Minibinder variants against an archaeal single-stranded DNA binding protein

A tryptophan on one strand of the target stood out in this site, with lysines and a phenylalanine from the starting binder gathered around it. The target was the archaeal single-stranded DNA binding protein Ssb, and the binder was a helical miniprotein of 87 residues. All structures and outcomes here were computed, and none was checked by experiment.

Target sequence: MIAQLIPGMKDLKINGKIDSKSEKRSVNTRYGKTFVCDVLLKDESGKVELTLWGDQAGLVKEGDNVEIHGAYTTEWQGITKLNIPKSGEIKKV

Starting binder: NKKERRFMKRTYDRAEALIKQVEEQLSEDEKEDADMILDVALSGMEESEDLEEFKKYLKRFLYYLANALDDDSIDVDEVFEEIVSEQ

Folding the sequences together gives this model.
């Protein structure tokens, strides 16, 4: 449940719906250009911001239901956020 | 202020050096993911105009680093506070 997310969690399995999606933006890295966008993921308990990278950023749109595996949390000033490493996945369900 | 700018430069340089060390410890698959995500956080630190923004990207960098190393012994909050307390 999204409301139960706290900083320092990893290997998470989360189901939710894409509530909103930001414009995709490009970022230059030492290993090439990638794309990033932020989405607001929701379930019956709450909402959490999720950052999507590369091909993940193009996979989903507002309204999609998704299943996420291998995610971890981050935090800044009391706000918990979600990330999916390359070893994890996000898929439409 | 000059003290804050010195702290930010020193910390940025240390983070950049850490990426190289992490690269040496990871498999090819893990390395590509870690390099991309860590470099984004490092860029945020480099481009920050004040200490508050810098700290945001530093904490993000530490989370990404802990995840890349898959090391449960790394307490991001503790490490972050230690670094920030150095000035």
């Amino acid at each position: 449940m999204i409301a139960q997310l706290i900083p320092g969690m990893k290997d998470l399995k989360i189901n939710g719906k894409i509530d909103s999606k930001s414009e995709k933006r490009s970022v230059n890295t030492r290993y090439g250009k990638t794309f990033v966008c932020d989405v607001l993921l929701k379930d019956e308990s709450g909402k959490v911001e999720l950052t999507l990278w590369g091909d993940q950023a193009g996979l989903v749109k507002e309204g999609d239901n998704v299943e996420i595996h291998g995610a971890y949390t981050t935090e800044w000033q009391g706000i918990t956020k979600l990330n999916i490493p390359k070893s994890g996945e996000i898929k439409k369900v | 202020n000059k003290k804050e700018r010195r702290f930010m430069k020193r910390t940025y340089d240390r983070a950049e050096a850490l990426i190289k060390q992490v690269e040496e410890q990871l498999s090819e698959d893990e390395k590509e993911d870690a390099d991309m995500i860590l470099d984004v956080a490092l860029s945020g630190m480099e481009e920050s105009e004040d200490l508050e923004e810098f700290k945001k990207y530093l904490k993000r960098f530490l989370y990404y680093l802990a995840n890349a190393l898959d090391d449960d012994s790394i307490d991001v909050d503790e490490v972050f506070e230690e670094i920030v307390s150095e000035q």

Binder helix 2 laid I37 and V40 against the target's W53, while its D35 and D39 reached the target loop carrying R30 and Y31. Helix 3 set K55, K56 and K59 against that first tryptophan, W76, and Y64 and N67 against the target's Y72. In the following binder loop, D70 and D72 formed salt bridges with the target's K10. Each design was made from, and compared with, the best one so far, called the parent.

Design 1. The N67→F variant was predicted to be a worse binder than the parent. The asparagine had rested on the target's Y72. The variant could not be placed reliably on the target, so what the new ring did was unclear.

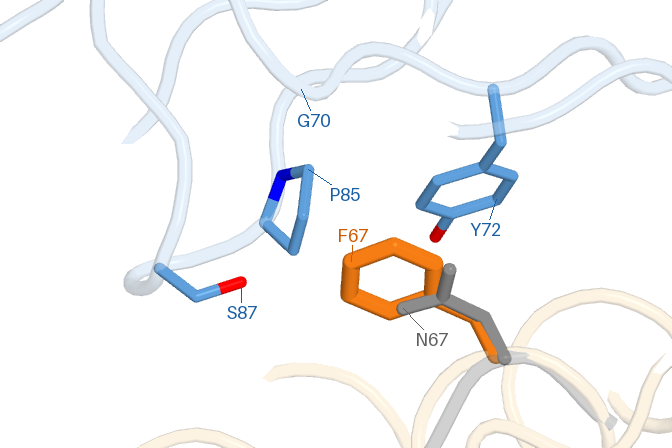
N67→F laid onto the parent's pose, with the old side chain gray, the new one orange, and target residues including Y72 and P85 blue. In every panel, a dashed line is a polar contact in that particular model; the description keeps to bonds found in a majority of the models.

Design 2. K56→R bound more weakly than the parent in the prediction. The lysine had lain against the target's W76. Arginine kept the positive charge, but no dependable pose emerged to explain the loss.

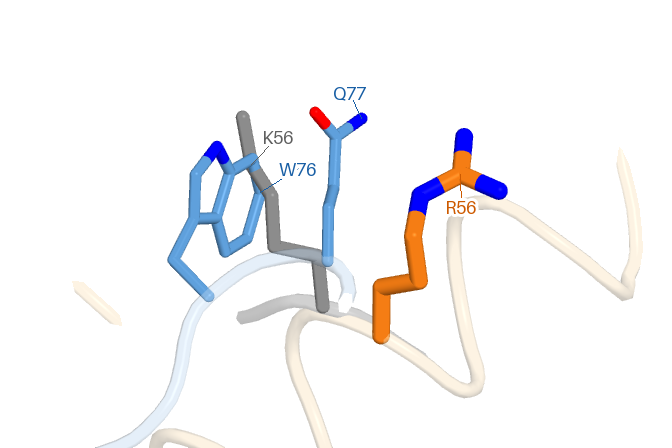
K56→R beside target residues W76 and Q77.

Design 3. Here E23→N, D33→Y and I37→K were examined, and predicted binding was diminished. In the parent, these positions had hydrogen-bonded to the target's Y31, touched its K86 and packed against its W53, respectively. The new arrangement was uncertain, and no single mutation could be blamed.

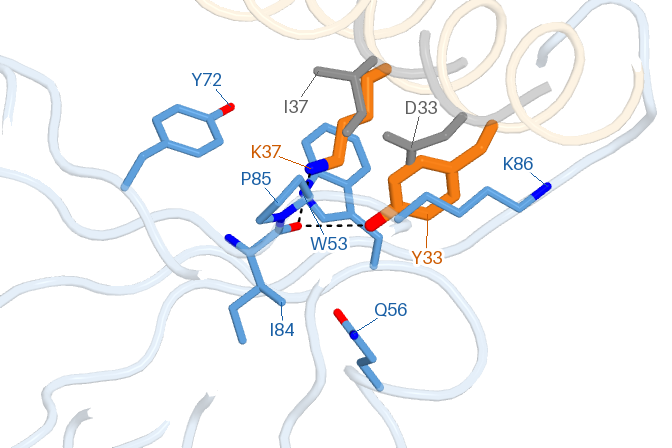
D33→Y and I37→K near target residues W53, P85 and K86.

Design 4. With D35→G, Y64→F and N67→P, modelled binding got worse. D35 had hydrogen-bonded to the target's Y31, and the other two had leaned on its Y72. Glycine and proline both tend to destabilize helices, a possible cause that the unresolved pose could not confirm.

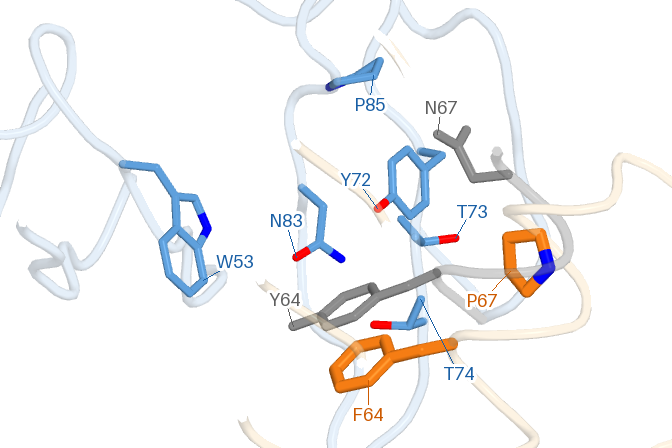
Y64→F and N67→P near target residues Y72, T74 and P85.

Design 5. The predicted affinity of the I19→V, E32→Q and D33→Y variant came out behind the parent's. I19 had only grazed the target's R30, E32 had lacked a steady partner, and D33 had rested on the target's K86. Without a trustworthy pose, the cause stayed open.

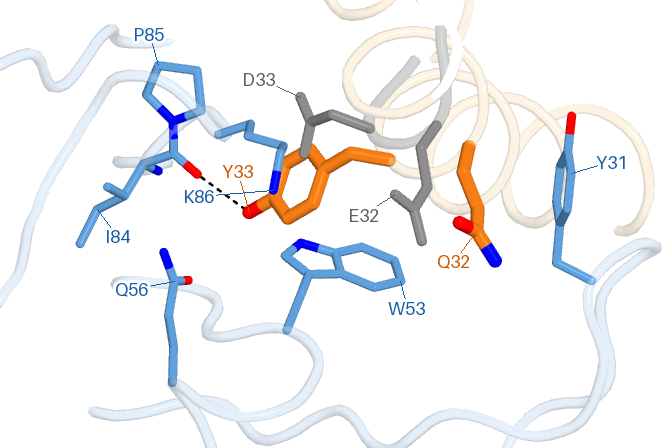
D33→Y and E32→Q with target residues Y31, P85 and K86.

Design 6. Combining I19→W, K56→I and D72→W gave a worse predicted binder than the parent. The mutations removed an acid paired with the target's K10 and a lysine lying on its W76. Either loss could have mattered, but the new side chains could not be located with confidence.

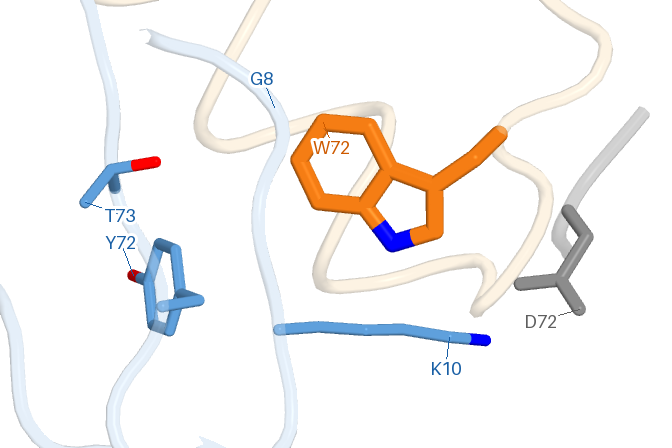
D72→W near target residues G8, K10 and Y72.

Design 7. Set against the parent, I37→R was expected to bind more weakly. It exchanged a compact hydrophobic side chain on the target's W53 for a long, charged one. The modelled complex was too uncertain to show why it fell behind, and the starting binder remained the parent.

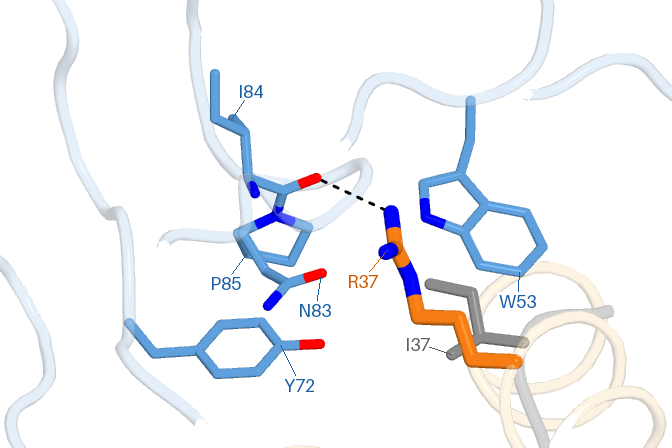
I37→R with target residues W53, Y72 and I84.

Design 8. Here I37→R, K56→R and N67→F were examined together, and predicted binding was greatly enhanced. R37 still packed against the target's W53 and added a hydrogen bond to the backbone of its I84. R56 touched the target's Q77 as well as W76, and F67 reached beyond the target's Y72 to K10 and P85. Arginine can lie along an aromatic ring while donating hydrogen bonds, and phenylalanine offers more nonpolar surface than asparagine, which may explain the fit. Other contacts rearranged: binder E32 settled on the target's Y31, E23 lost its hydrogen bond there, and K55 left the target's W76. Each mutation had lost on its own, so the benefit evidently depended on combining them. This design became the parent.

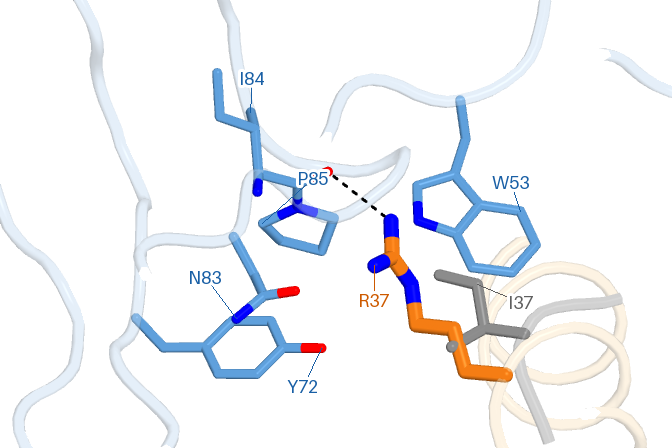
I37→R with target residues W53, I84 and P85.

Design 9. When it came to K31→L, E32→K and R37→P, computed binding got much worse, with no reliable pose. E32 had formed a salt bridge with the target's K86, which a lysine would be expected to repel. Proline could not supply R37's hydrogen bond to the target's I84 and may also have distorted helix 2.

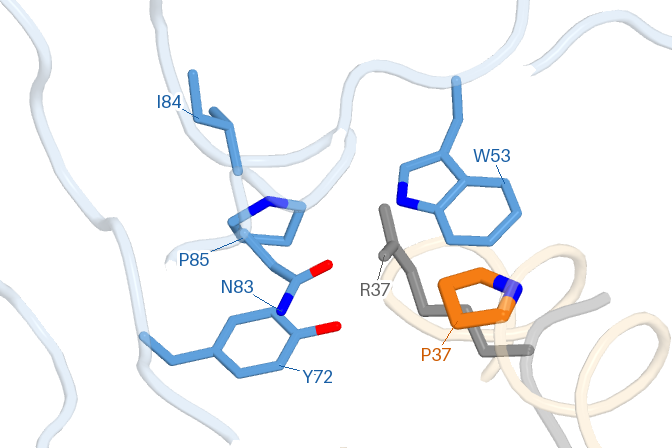
R37→P near target residues W53, N83 and I84.

Design 10. The predicted affinity of R60→L came out ahead of the parent's. Arginine had packed against the target's W76, and leucine lay against both W76 and T74. A medium-sized hydrophobic side chain probably suited the surface formed by the indole ring and the threonine methyl group. The mutation was carried forward.

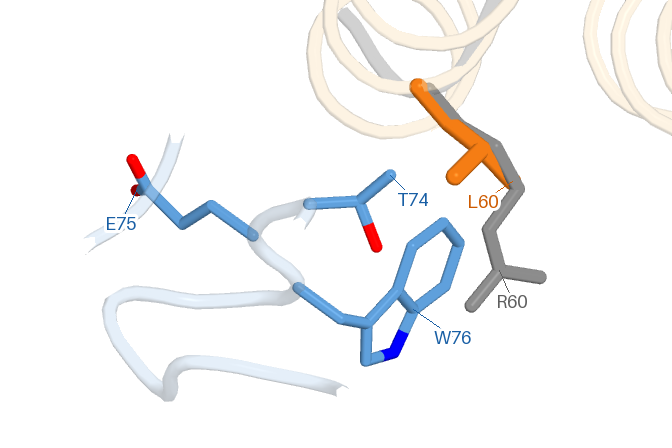
R60→L beside target residues T74, E75 and W76.

Design 11. The I19→D, D29→W and K31→F variant was a far worse binder than the parent in the model. D19 gained a salt bridge with the target's R30, while F31, like the lysine before it, only brushed the target's Y31. W29 lay against the target's K86 and S87 but gave up the aspartate's salt bridge with K86. That loss may have hurt, as may putting a charge in place of a hydrophobic residue in helix 1.

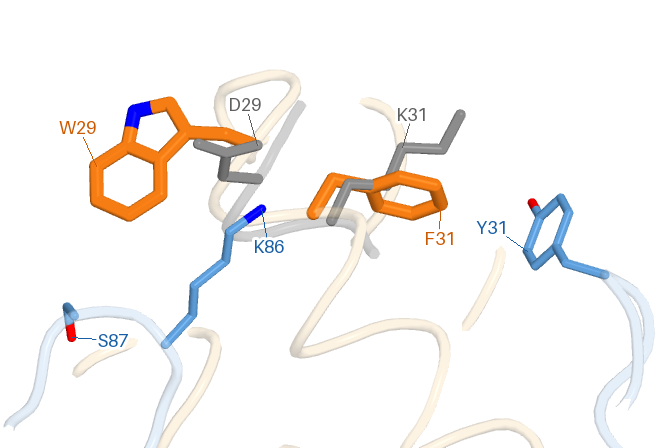
D29→W and K31→F with target residues Y31, K86 and S87.

Design 12. The variant with V40→T and D77→R was predicted to bind more tightly than the parent. T40 stayed on the target's W53 but no longer reached V27. Binder D77 had sat near the target's E75, acid beside acid, and arginine turned that pairing into a salt bridge. The charge reversal seemed the likelier source of the gain, though neither mutation was tested alone. Both were kept.

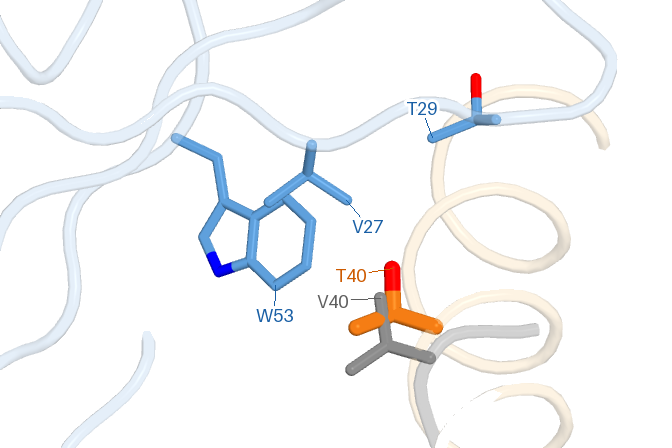
V40→T near target residues V27, T29 and W53.

Design 13. Here K31→A was examined, and predicted binding was essentially unaffected. Both lysine and alanine made only glancing contact with the target's Y31, suggesting that this side chain contributed little. The parent kept its lysine.

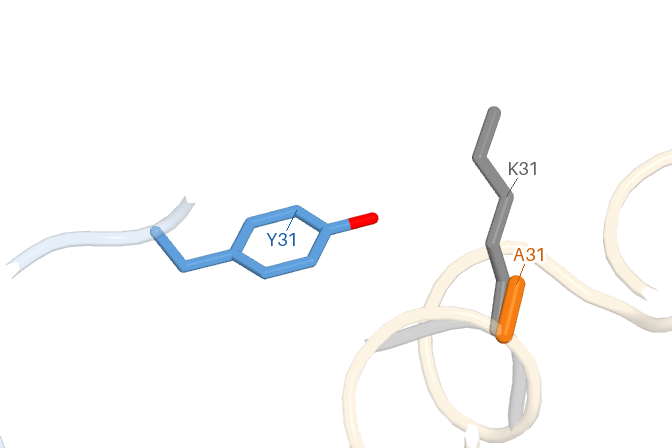
Binder mutation K31→A beside the target's Y31.

Design 14. With R37→I, Y64→R and F67→V, modelled binding got far worse. I37 lost the arginine's hold on the target's W53 and I84 backbone. R64 and V67 both stayed on the target's Y72, but the former no longer reached T74 and the latter fell short of K10 and P85. Thinner packing across this patch probably accounted for the drop.

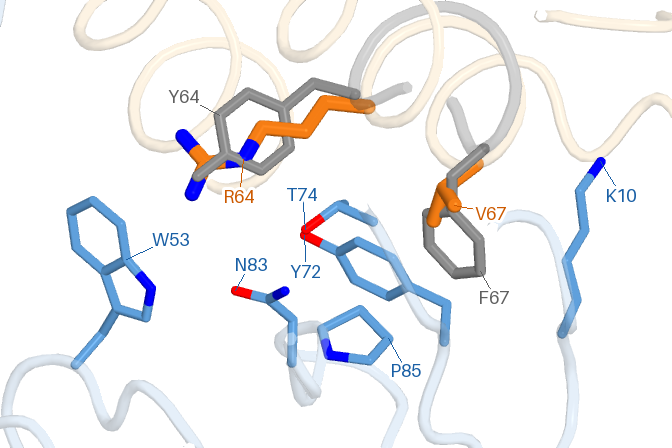
Y64→R and F67→V with target residues K10, Y72, T74 and P85.

Design 15. The computed affinity of the K31→Y, D35→L and L60→Y variant came out far behind. L35 lost the aspartate's salt bridge to the target's R30 and hydrogen bond to its Y31. The binder shifted, and Y60 lay away from the target's T74 and W76, against its V36, D38, T51 and W53. Binder R56 also left the target's W76, and new contacts around the target's N28 and T29 apparently did not compensate.

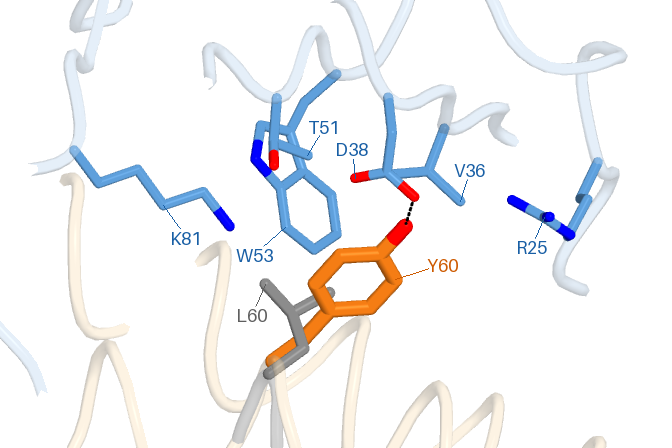
L60→Y, with the old binder laid onto the new pose, near target residues V36, D38, T51 and W53.

Design 16. L60→Y alone made a far worse predicted binder than the parent. No convincing pose was found, but the tyrosine may have been too bulky for leucine's place against the target's T74 and W76. This mutation could therefore have explained much of the previous result.

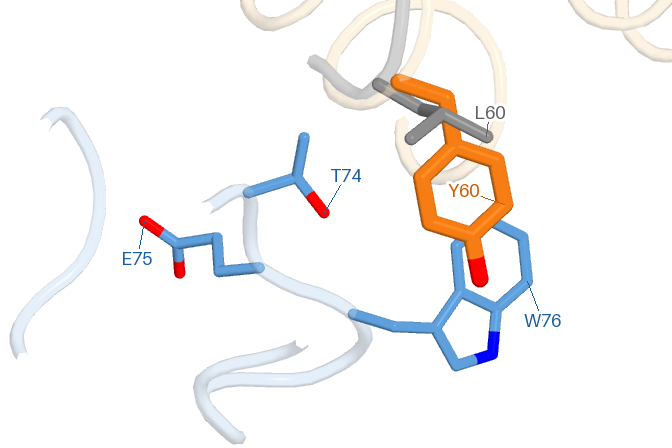
L60→Y laid onto the parent's pose, beside target residues T74, E75 and W76.

Design 17. Compared with the parent, the K31→I, Y63→Q and R77→Y variant was expected to bind much more weakly. Q63 stayed against the target's T74 and E75 but lost the tyrosine's reach to P7 and G8. Y77 offered the target's E75 a hydrogen bond in place of a salt bridge, and I31 remained marginal. Binder L60 and F67 also slipped off the target's T74 and K10, respectively, so lost packing and lost charge pairing may both have contributed.

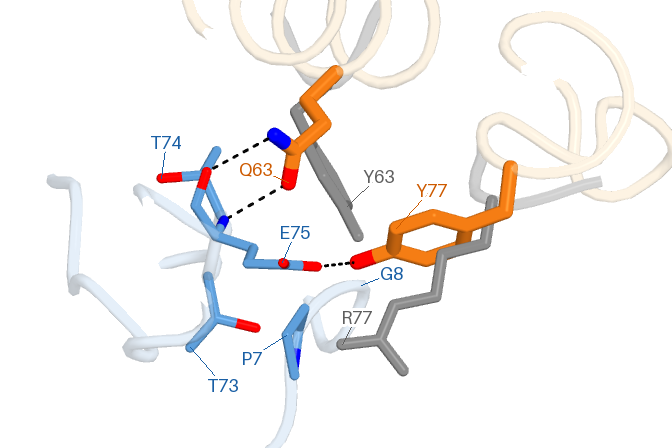
Y63→Q and R77→Y with target residues P7, G8, T74 and E75.

Design 18. Here D29→L and L60→K were examined, and predicted binding was sharply diminished. L29 packed against the target's K86, which the aspartate had only grazed in this parent. K60 kept the target's W76 but lost T74, resembling the earlier arginine. That parallel pointed to position 60, although the two mutations were not separated.

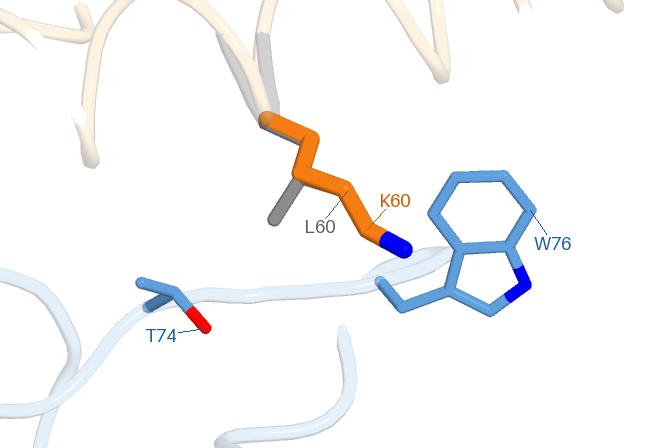
L60→K beside target residues T74 and W76.

The best design overall was design 12, which carried I37→R, V40→T, K56→R, R60→L, N67→F and D77→R. Its interface was modelled with confidence, and its predicted binding was far better than the starting binder's.

Final sequence: NKKERRFMKRTYDRAEALIKQVEEQLSEDEKEDADMRLDTALSGMEESEDLEEFKRYLKLFLYYLAFALDDDSIDVREVFEEIVSEQ

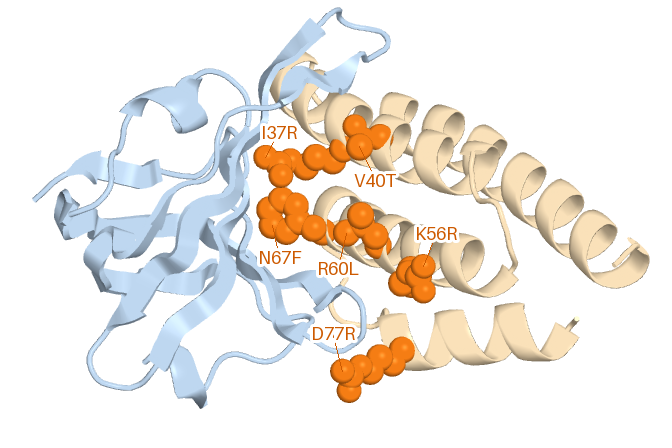
The final complex, with the target pale blue, the binder pale orange, and side chains that differ from the start as orange spheres.

The predictions favored a binder that covered the target's aromatic residues W53, Y72 and W76. That meant arginine at binder position 37, lying on W53 and bonding to the target's I84 backbone, arginine at 56 on W76, and phenylalanine at 67 on Y72, a set that helped together but not singly. The clearest individual preference was for leucine at 60, against the target's T74 and W76. Designs with a charged residue or tyrosine there fared worse. Binder tyrosines 63 and 64 extended this packing, though they were only changed alongside other positions.

Around that core, the predictions favored complementary charges: binder acids at 23, 35 and 39 facing the target's R30, at 32 facing K86, and at 70 and 72 facing K10, with arginine at 77 facing E75. Binder position 31 appeared to need little, since it tolerated alanine. The predictions went against designs that broke these charge pairs, replaced the aromatic rings at 63, 64 or 67, or put proline or glycine into the contacting helices, although that evidence came from combined mutations.